The target is a putative quinol monooxygenase from Bacteroidota, possibly a single domain of it.

Target sequence: MNINLTAIIKSTEGNSDAMKALLLELLADSRKESACIQYDLHQDRENRNVFLFHEIWENQEGLDLHNSQPHIARFVSESVHIIDGPVIIHNTEKLA

Starting antibody Fv, with VH and VL each numbered sequentially: VH: QVQLVESGGGVVQPGRSLRLSCAASGFIFSDAAMHWVRQAPGKGLEWVAVIEPQFGFKSYIESVKGRFTISRDNSKNTLYLQMNSLRVEDTAVYYCALTRKYDGKFYFNWGQGTLVTVSS VL: DVVMTQSPLSLAVTLGQPASISCRSTQSLVTTFGNRMLNWFQQRPGQSPRRLIYKASERSSGVPDRFSGSESGTDFTLKISRVEAEDVGLYYCMQDHVFPHTFGQGTKVEIK

Co-folded model of the target and the binder:
């Protein structure tokens, strides 16, 4: 059963362009994973520090592997001083 | 006031298991990255493992992979280290530590440590 | 793994005099956004460590201004402008740029 996620990432003030660049790199590497069905990045129009990933994964095993990848480790290390709070993840049921 | 209190240390034989706990207070636990750092008697500091708030990411030093598991229970503000297949070289004081950002500043706080002795 | 090499491993200093500790990394600790992921810790005898410096040069809250950090490439320096009796202990650098995070071997500072 596919896993549908929305992940919300917030940058600190003045760091939205830096966060955008980092998230685009993460997106490119994540899309190469065989279990990745969708990995789309959006930026809030009004609060430019807010970014959303809309993700679909084939199964839990694929998502677990994703969360252990080197590109995730790199994002965690590179973002430590520009991220505003933890990544917020909604594991969702697709309704329509 | 940030507090980190480790417990669960003791003397065990090689091959046995121990579970360390770290009770945390004085900060938003779910926002923090939590670490275990150890120090063998008379030796330097060695980073052991982390559990990050981002994605639940975990990382370990090579010598403990497959034997140690870091975990957290955000509802109890508690960090854990499950240590299986213990070896003499795992003998150390184990520190719980946190890293977090609050009010534009970056923090690194340490607990008092709990002693683990692995000997026959 | 990134290796952090400290020098000297032992340092005896006269009260009121400056002290300097070096730390060298086997690779760059600079993020793509210019942050230098190097920390300095102090461990007084019988106590838990505390962080003195992060981002190579930023003093942690509550740390006296006699402590300062600097860097050049992969070489990092902790300076104590005027050593006081309470500065006795072990000092460690640590990189947090890549996993696993790694410490230097430590430098023992004592008063002669």
């Amino acid at each position: 059963m596919n896993i549908n996620l929305t992940a919300i990432i917030k940058s600190t003030e003045g760091n939205s362009d830096a966060m955008k660049a980092l998230l685009l790199e993460l997106l490119a590497d994540s899309r190469k994973e065989s279990a990745c069905i969708q990995y789309d990045l959006h930026q809030d129009r009004e609060n430019r520090n807010v970014f959303l990933f809309h993700e679909i994964w084939e199964n839990q095993e694929g998502l677990d592997l994703h969360n252990s990848q080197p590109h995730i480790a790199r994002f965690v290390s590179e973002s430590v001083h520009i991220i505003d709070g933890p990544v917020i993840i909604h594991n969702t049921e697709k309704l329509a | 006031q940030v507090q980190l209190v480790e417990s669960g240390g003791g003397v065990v034989q090689p091959g046995r298991s121990l579970r360390l706990s770290c009770a945390a207070s004085g900060f938003i636990f779910s926002d923090a990255a939590m670490h275990w750092v150890r120090q063998a008697p008379g030796k330097g500091l060695e980073w052991v493992a982390v559990i990050e708030p981002q994605f639940g990411f975990k990382s370990y030093i090579e010598s403990v992979k497959g034997r140690f598991t870091i975990s957290r229970d955000n509802s109890k503000n508690t960090l854990y280290l499950q240590m299986n297949s213990l070896r003499v070289e795992d003998t150390a004081v184990y520190y719980c530590a946190l890293t977090r950002k609050y009010d534009g500043k970056f923090y690194f706080n340490w607990g008092q440590g709990t002693l683990v002795t692995v000997s026959s | 793994d990134v290796v952090m090499t400290q020098s000297p491993l032992s340092l005896a200093v006269t009260l009121g005099q400056p002290a300097s500790i070096s730390c060298r990394s086997t690779q760059s600790l600079v993020t793509t956004f210019g942050n230098r992921m190097l920390n300095w810790f102090q461990q007084r005898p019988g106590q838990s460590p505390r962080r003195l410096i992060y981002k190579a040069s930023e003093r942690s809250s509550g740390v006296p201004d006699r402590f300062s950090g600097s860097e050049s490439g992969t070489d990092f320096t902790l300076k104590i402008s005027r050593v006081e009796a309470e500065d006795v202990g072990l000092y460690y650098c640590m990189q947090d740029h890549v996993f696993p995070h790694t410490f230097g071997q430590g430098t023992k500072v004592e008063i002669k």

Every structure and binding outcome here comes from prediction, and none has been measured.

What happens when VH E52I and VL M37W are made together? VH E52 rests on target V76, and VL M37 on target V80 and H81. Predicted affinity falls sharply, and no reliable complex is modelled. Branched isoleucine or bulky tryptophan may fit poorly, but the two effects cannot be separated.

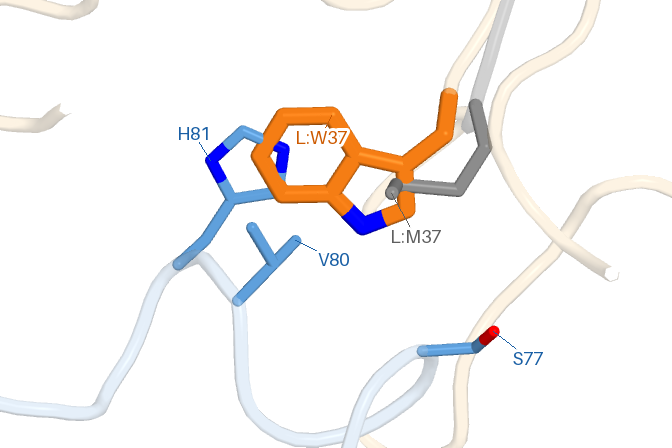
VL M37W is laid onto the earlier pose near target S77, V80 and H81, with the old side chain gray, the new one orange and the target blue. These views use one predicted model apiece and draw its polar contacts as dashes; the description keeps to bonds found in a majority of the models.

How does VL F33G fare, removing a CDR-L1 ring that contacts target A18, L22 and I82? Predicted affinity is about unchanged, so the starting design stays. Glycine only grazes A18, but VL T32 reaches target L22 and VL H97 hydrogen-bonds to target E78. These gains may offset the missing ring and the lost contacts of VH D31 with target P86 and VH Q54 with target I83.

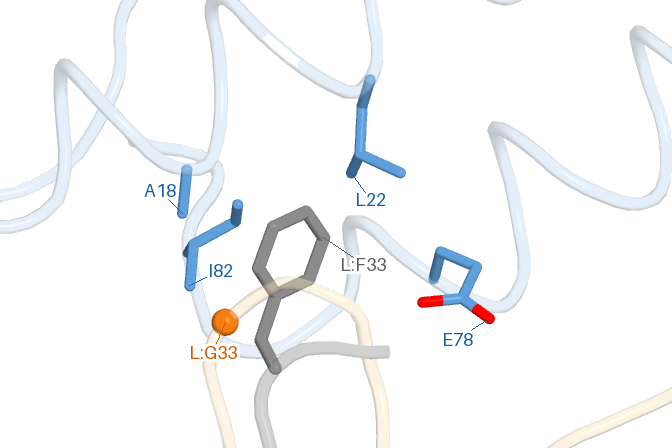
VL F33G is shown with target A18, L22, E78 and I82.

What does VH F106Q do in CDR-H3, where phenylalanine lies against target H81? It is expected to reduce affinity greatly, and the placement of the antibody becomes uncertain. Flexible, polar glutamine probably cannot replace a flat ring against the histidine.

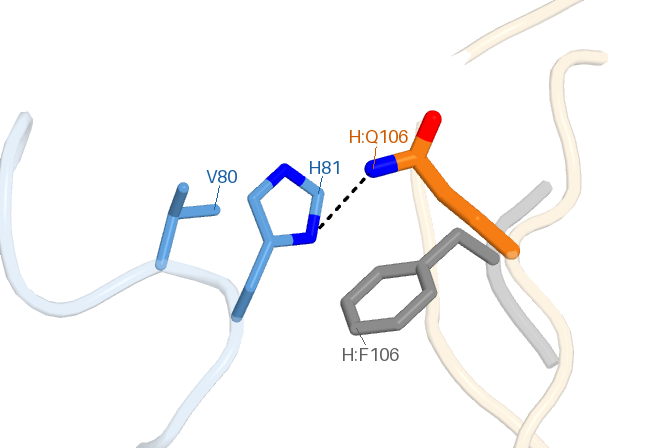
VH F106Q is shown with target V80 and H81.

What about VH F106A with VL M37Q? Both original residues touch target H81, and VL M37 also meets target V80. The result is a large predicted loss, with no dependable binding geometry. Less nonpolar surface around H81 is a plausible cause, though neither edit is isolated.

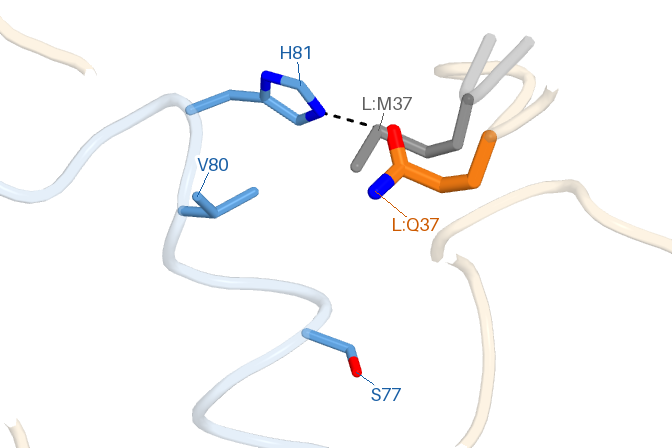
VL M37Q is shown with target S77, V80 and H81.

How do VH F57R and VL H97Y work together? VH F57 lies on I72 and A73 in a target helix, while the VL H97 backbone hydrogen-bonds to target S77. This design scores far below the start and has no convincing pose. Charged arginine may suit that nonpolar patch poorly, but the tyrosine could also contribute.

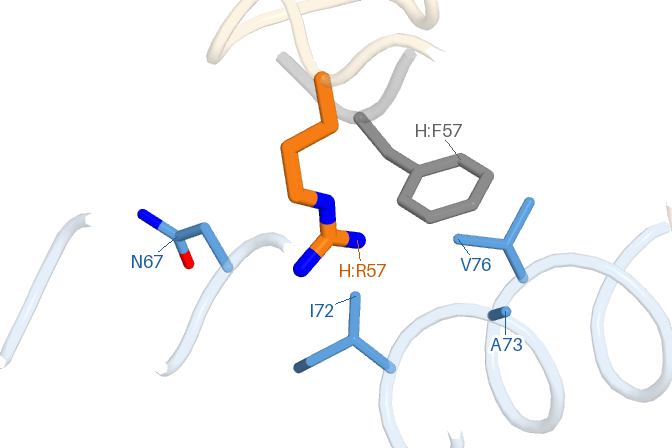
VH F57R is overlaid on the earlier pose near target N67, I72, A73 and V76.

What follows from VL F99V, at a CDR-L3 residue that contacts target V76? Predicted affinity decreases steeply, leaving the complex poorly defined. Valine is still hydrophobic, but is probably too short to cover the same surface.

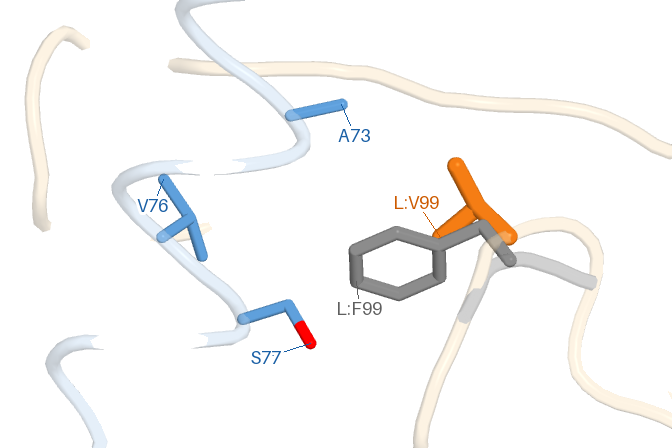
VL F99V is shown with target A73, V76 and S77.

What is the effect of VH P53S, where proline sits against P86 in a target loop? Predicted affinity falls a long way, and no trustworthy pose emerges. Serine gives up both a nonpolar ring and a backbone constraint that may hold CDR-H2 in shape.

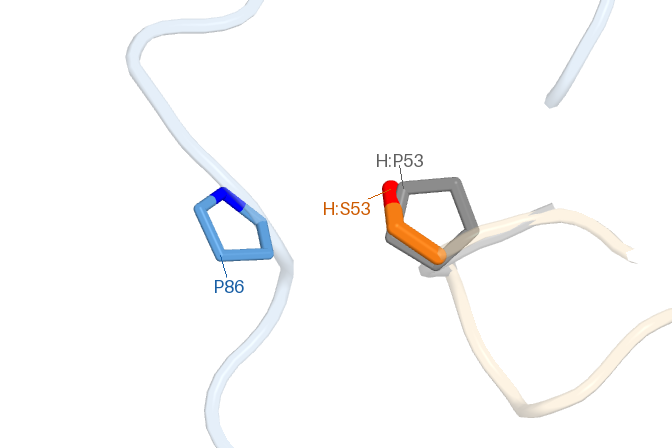
VH P53S is shown with target P86.

How does VH F57Y compare, adding a hydroxyl to the ring on target I72 and A73? It brings a large predicted loss, and the binding mode is unresolved. The hydroxyl may lack room or a polar partner, though there are no reliable contacts to confirm this.

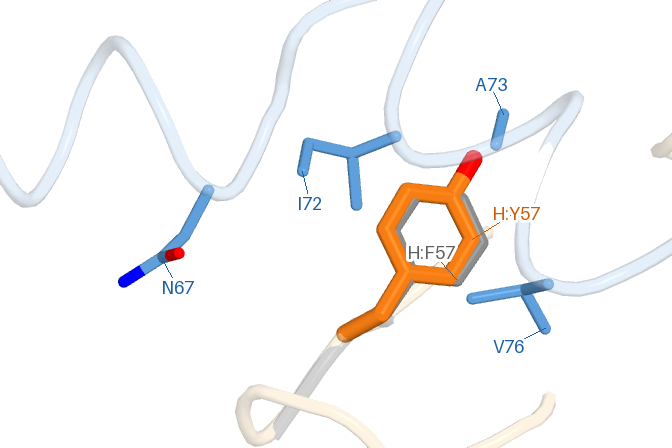
VH F57Y is shown with target N67, I72, A73 and V76.

What if VH F57S is paired with VL K55V? The phenylalanine covers target I72 and A73, and the CDR-L2 lysine leans on target H81. The pair scores far below the start, without a settled pose. Both side chains become shorter, so either could leave a gap.

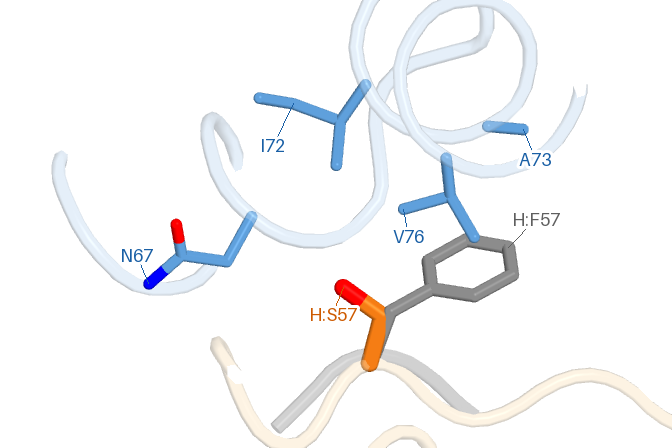
VH F57S is overlaid on the earlier pose near target N67, I72, A73 and V76.

What comes of VL T31M with VL T32M? VL T31 touches target E78, and VL T32 hydrogen-bonds to it through both backbone and side chain. Predicted affinity decreases greatly, and the antibody cannot be placed reliably. Methionines are longer and have no hydroxyl to offer the glutamate, which may explain the combined result.

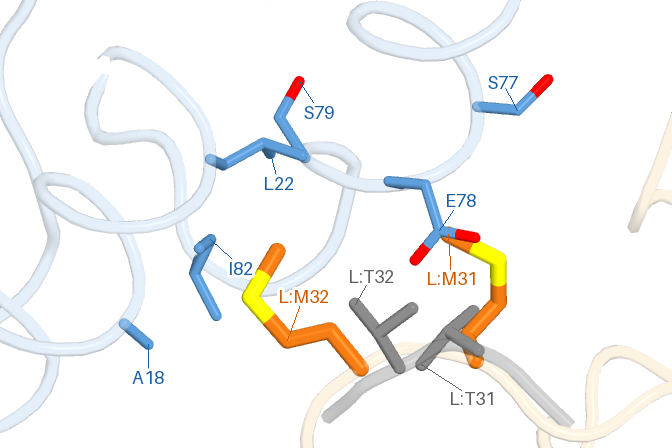
VL T31M and T32M are laid onto the earlier pose near target A18, L22, S77, E78, S79 and I82.

How does VL T31H do, changing just the threonine that rests against target E78? It too is expected to reduce affinity sharply, with no credible complex. Histidine is polar, so the difficulty may be size or shape, which would also fit the methionine result.

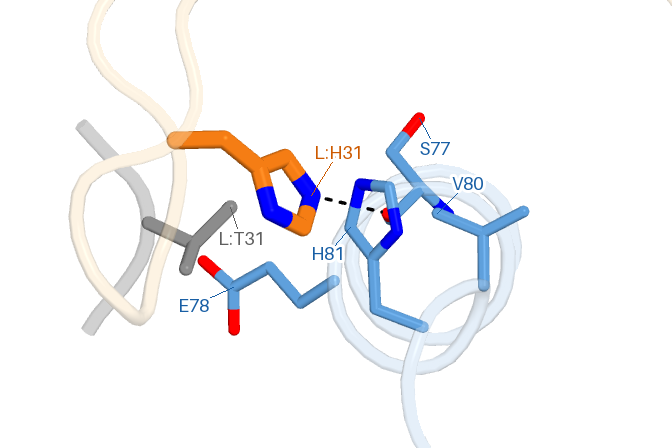
VL T31H is shown with target S77, E78, V80 and H81.

What does VH F57S do alone, taking the ring off target I72 and A73? Predicted affinity falls heavily, and the pose is again uncertain. This edit is enough to account for the earlier loss with VL K55V. Taken with the arginine and tyrosine designs, it suggests that the patch prefers a plain nonpolar ring.

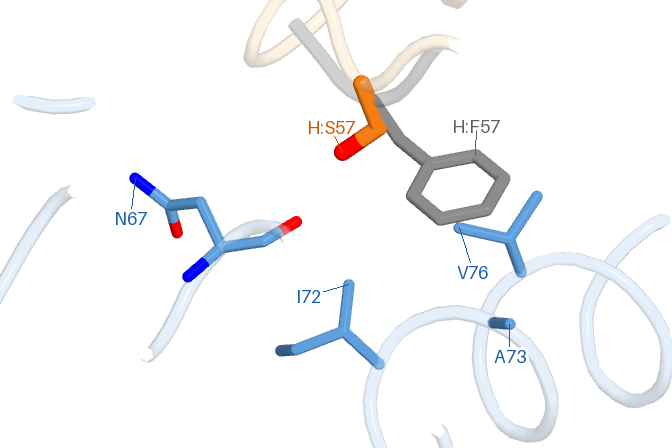
VH F57S is superimposed on the earlier pose near target N67, I72, A73 and V76.

What happens with VH E52M, at the CDR-H2 glutamate that touches target V76? Predicted affinity rises substantially, making this the best design so far. Methionine keeps the V76 contact. Nearby VH Q54 now touches V76 and hydrogen-bonds to its backbone and to target S79, while VH D31 eases away from target P86. Removing a charge beside a valine probably helps. Isoleucine also removed it, but that design may have suffered from branching or from the accompanying VL M37W.

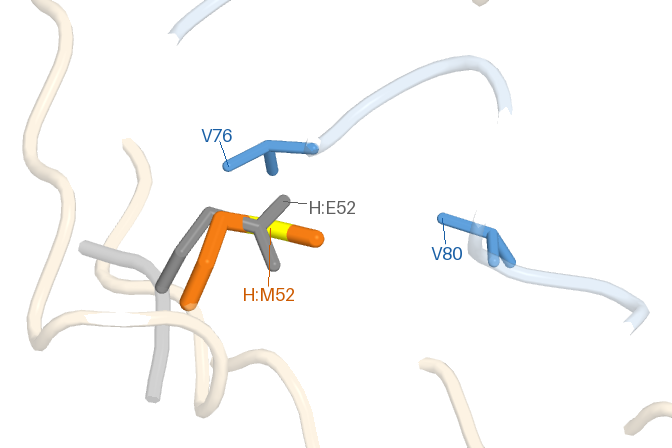
VH E52M is shown with target V76 and V80.

With VH M52 in place, what do VH D31L and VH F106Y do? The aspartate only skims target G85 and P86, and the phenylalanine contacts target H81. The pair scores below the best design so far and is dropped. Leucine settles against G85 and P86, while tyrosine keeps the H81 contact and hydrogen-bonds to its backbone. These added contacts do not explain the loss, and neither edit can be singled out.

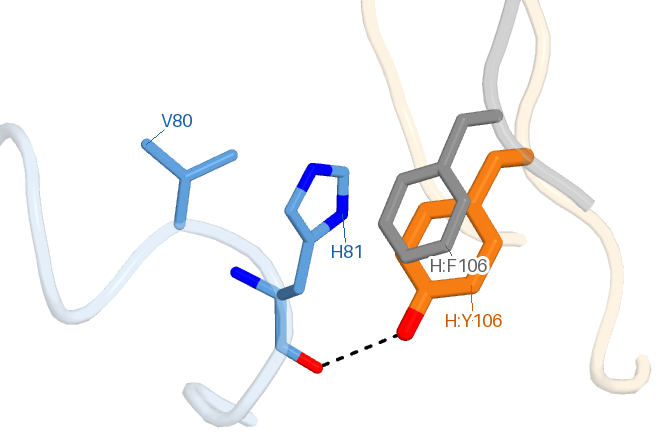
VH F106Y is shown with target V80 and H81.

What about VH K101R, at a CDR-H3 lysine just within reach of target T12 and H81? Predicted affinity holds about level, and the edit is not kept. Arginine lies against T12 and forms a salt bridge with target D84. However, VH Q54 loses its contacts with target V76 and S79, perhaps cancelling the benefit.

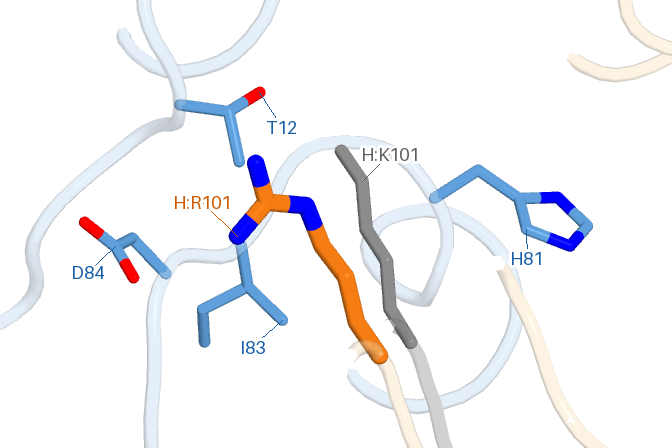
VH K101R is shown with target T12, H81, I83 and D84.

How does VH K101R fare alongside VH S30F? The lysine is only lightly engaged with target T12 and H81, as is the CDR-H1 serine with target P86. Predicted affinity increases, and both edits are carried forward. VH F30 rests on P86, VH R101 again meets T12 and pairs with target D84, and VH F55 reaches target L26. This time VH Q54 keeps its contacts. Since arginine alone made little difference, the new ring against proline probably matters, although it may need the arginine too.

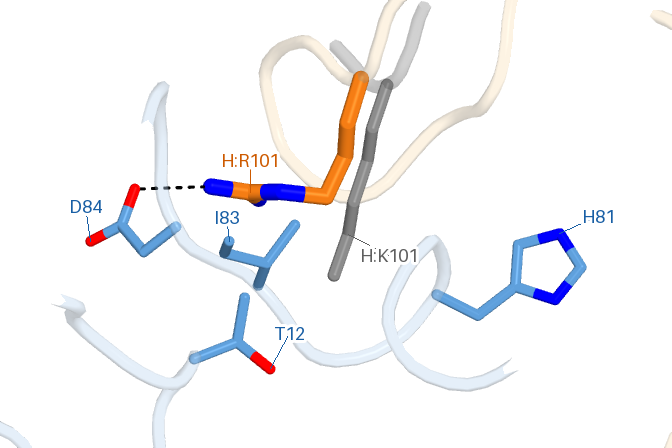
VH K101R is shown beside target T12, H81, I83 and D84.

What does VL F33Y do to this design, in which the phenylalanine touches target A18 and L22? The edit is expected to enhance affinity, and it joins the best design so far. Tyrosine contacts target A18, E78, H81 and I82, and hydrogen-bonds to the backbones of E78 and H81. VL N35 gains a hydrogen bond to H81, and VL M37 gains contact with target V80. VH Q54 trades target V76 and S79 for a hydrogen bond to the target G85 backbone. Since glycine was tolerated here earlier, the gain probably owes more to the hydroxyl finding backbone partners than to the ring itself.

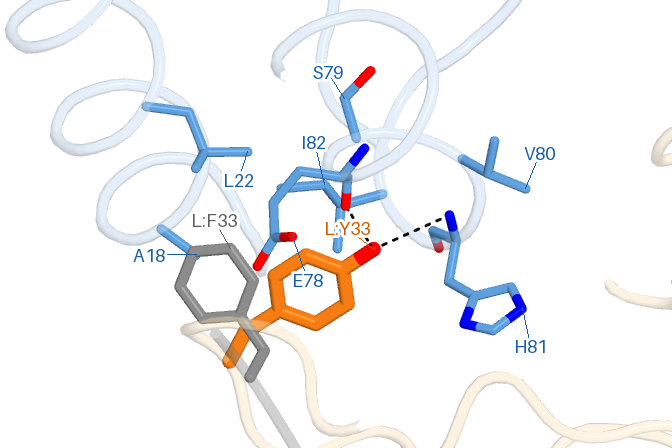
VL F33Y is shown with target A18, L22, E78, S79, V80, H81 and I82.

What is the effect of VH I28T, at a CDR-H1 position with no consistent target contact? Predicted affinity hardly moves, so the edit is left out. VH F30 picks up target I88, but the threonine does not engage the target either, which probably explains the indifference.

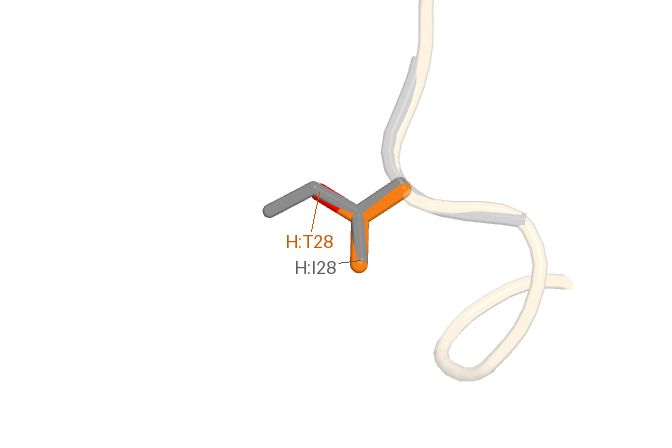
VH I28T is shown, with no target residue close enough to draw.

The best design overall carries VH S30F, E52M and K101R with VL F33Y. It scores far above the start, and its interface is predicted with confidence.

Final sequence: VH: QVQLVESGGGVVQPGRSLRLSCAASGFIFFDAAMHWVRQAPGKGLEWVAVIMPQFGFKSYIESVKGRFTISRDNSKNTLYLQMNSLRVEDTAVYYCALTRRYDGKFYFNWGQGTLVTVSS VL: DVVMTQSPLSLAVTLGQPASISCRSTQSLVTTYGNRMLNWFQQRPGQSPRRLIYKASERSSGVPDRFSGSESGTDFTLKISRVEAEDVGLYYCMQDHVFPHTFGQGTKVEIK

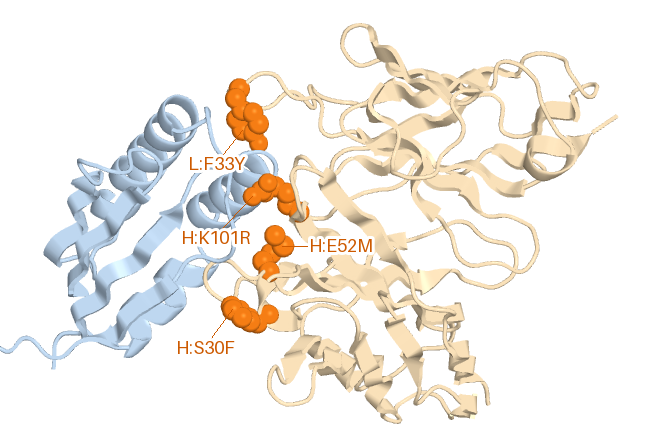
The final complex shows the target in pale blue, the binder in pale orange and the side chains that differ from the start as orange spheres.

The predictions favor nonpolar cover for the target helix around I72, A73, F75 and V76. This comes from methionine at VH 52 and phenylalanines at VH 55, VH 57 and VL 99, although VH 55 was never varied. In the following target loop, they favor VH P53 and F30 against P86, and VH F106 with VL M37 against H81.

Polar groups appear most useful where they have a definite partner. The predictions favor small threonines at VL 31 and 32 beside target E78, and tyrosine at VL 33 bonding to the backbone of target E78 and H81. Arginine at VH 101 pairs with target D84, but gives a predicted gain only together with VH F30.

The predictions argue against a charge at VH 52, serine at VH 53, enlarging VL T31, and giving up the rings at VH 57, VH 106 or VL 99. Even an apparently conservative edit depends on its surroundings: changing phenylalanine to tyrosine gives a predicted gain at VL 33 and a large predicted loss at VH 57.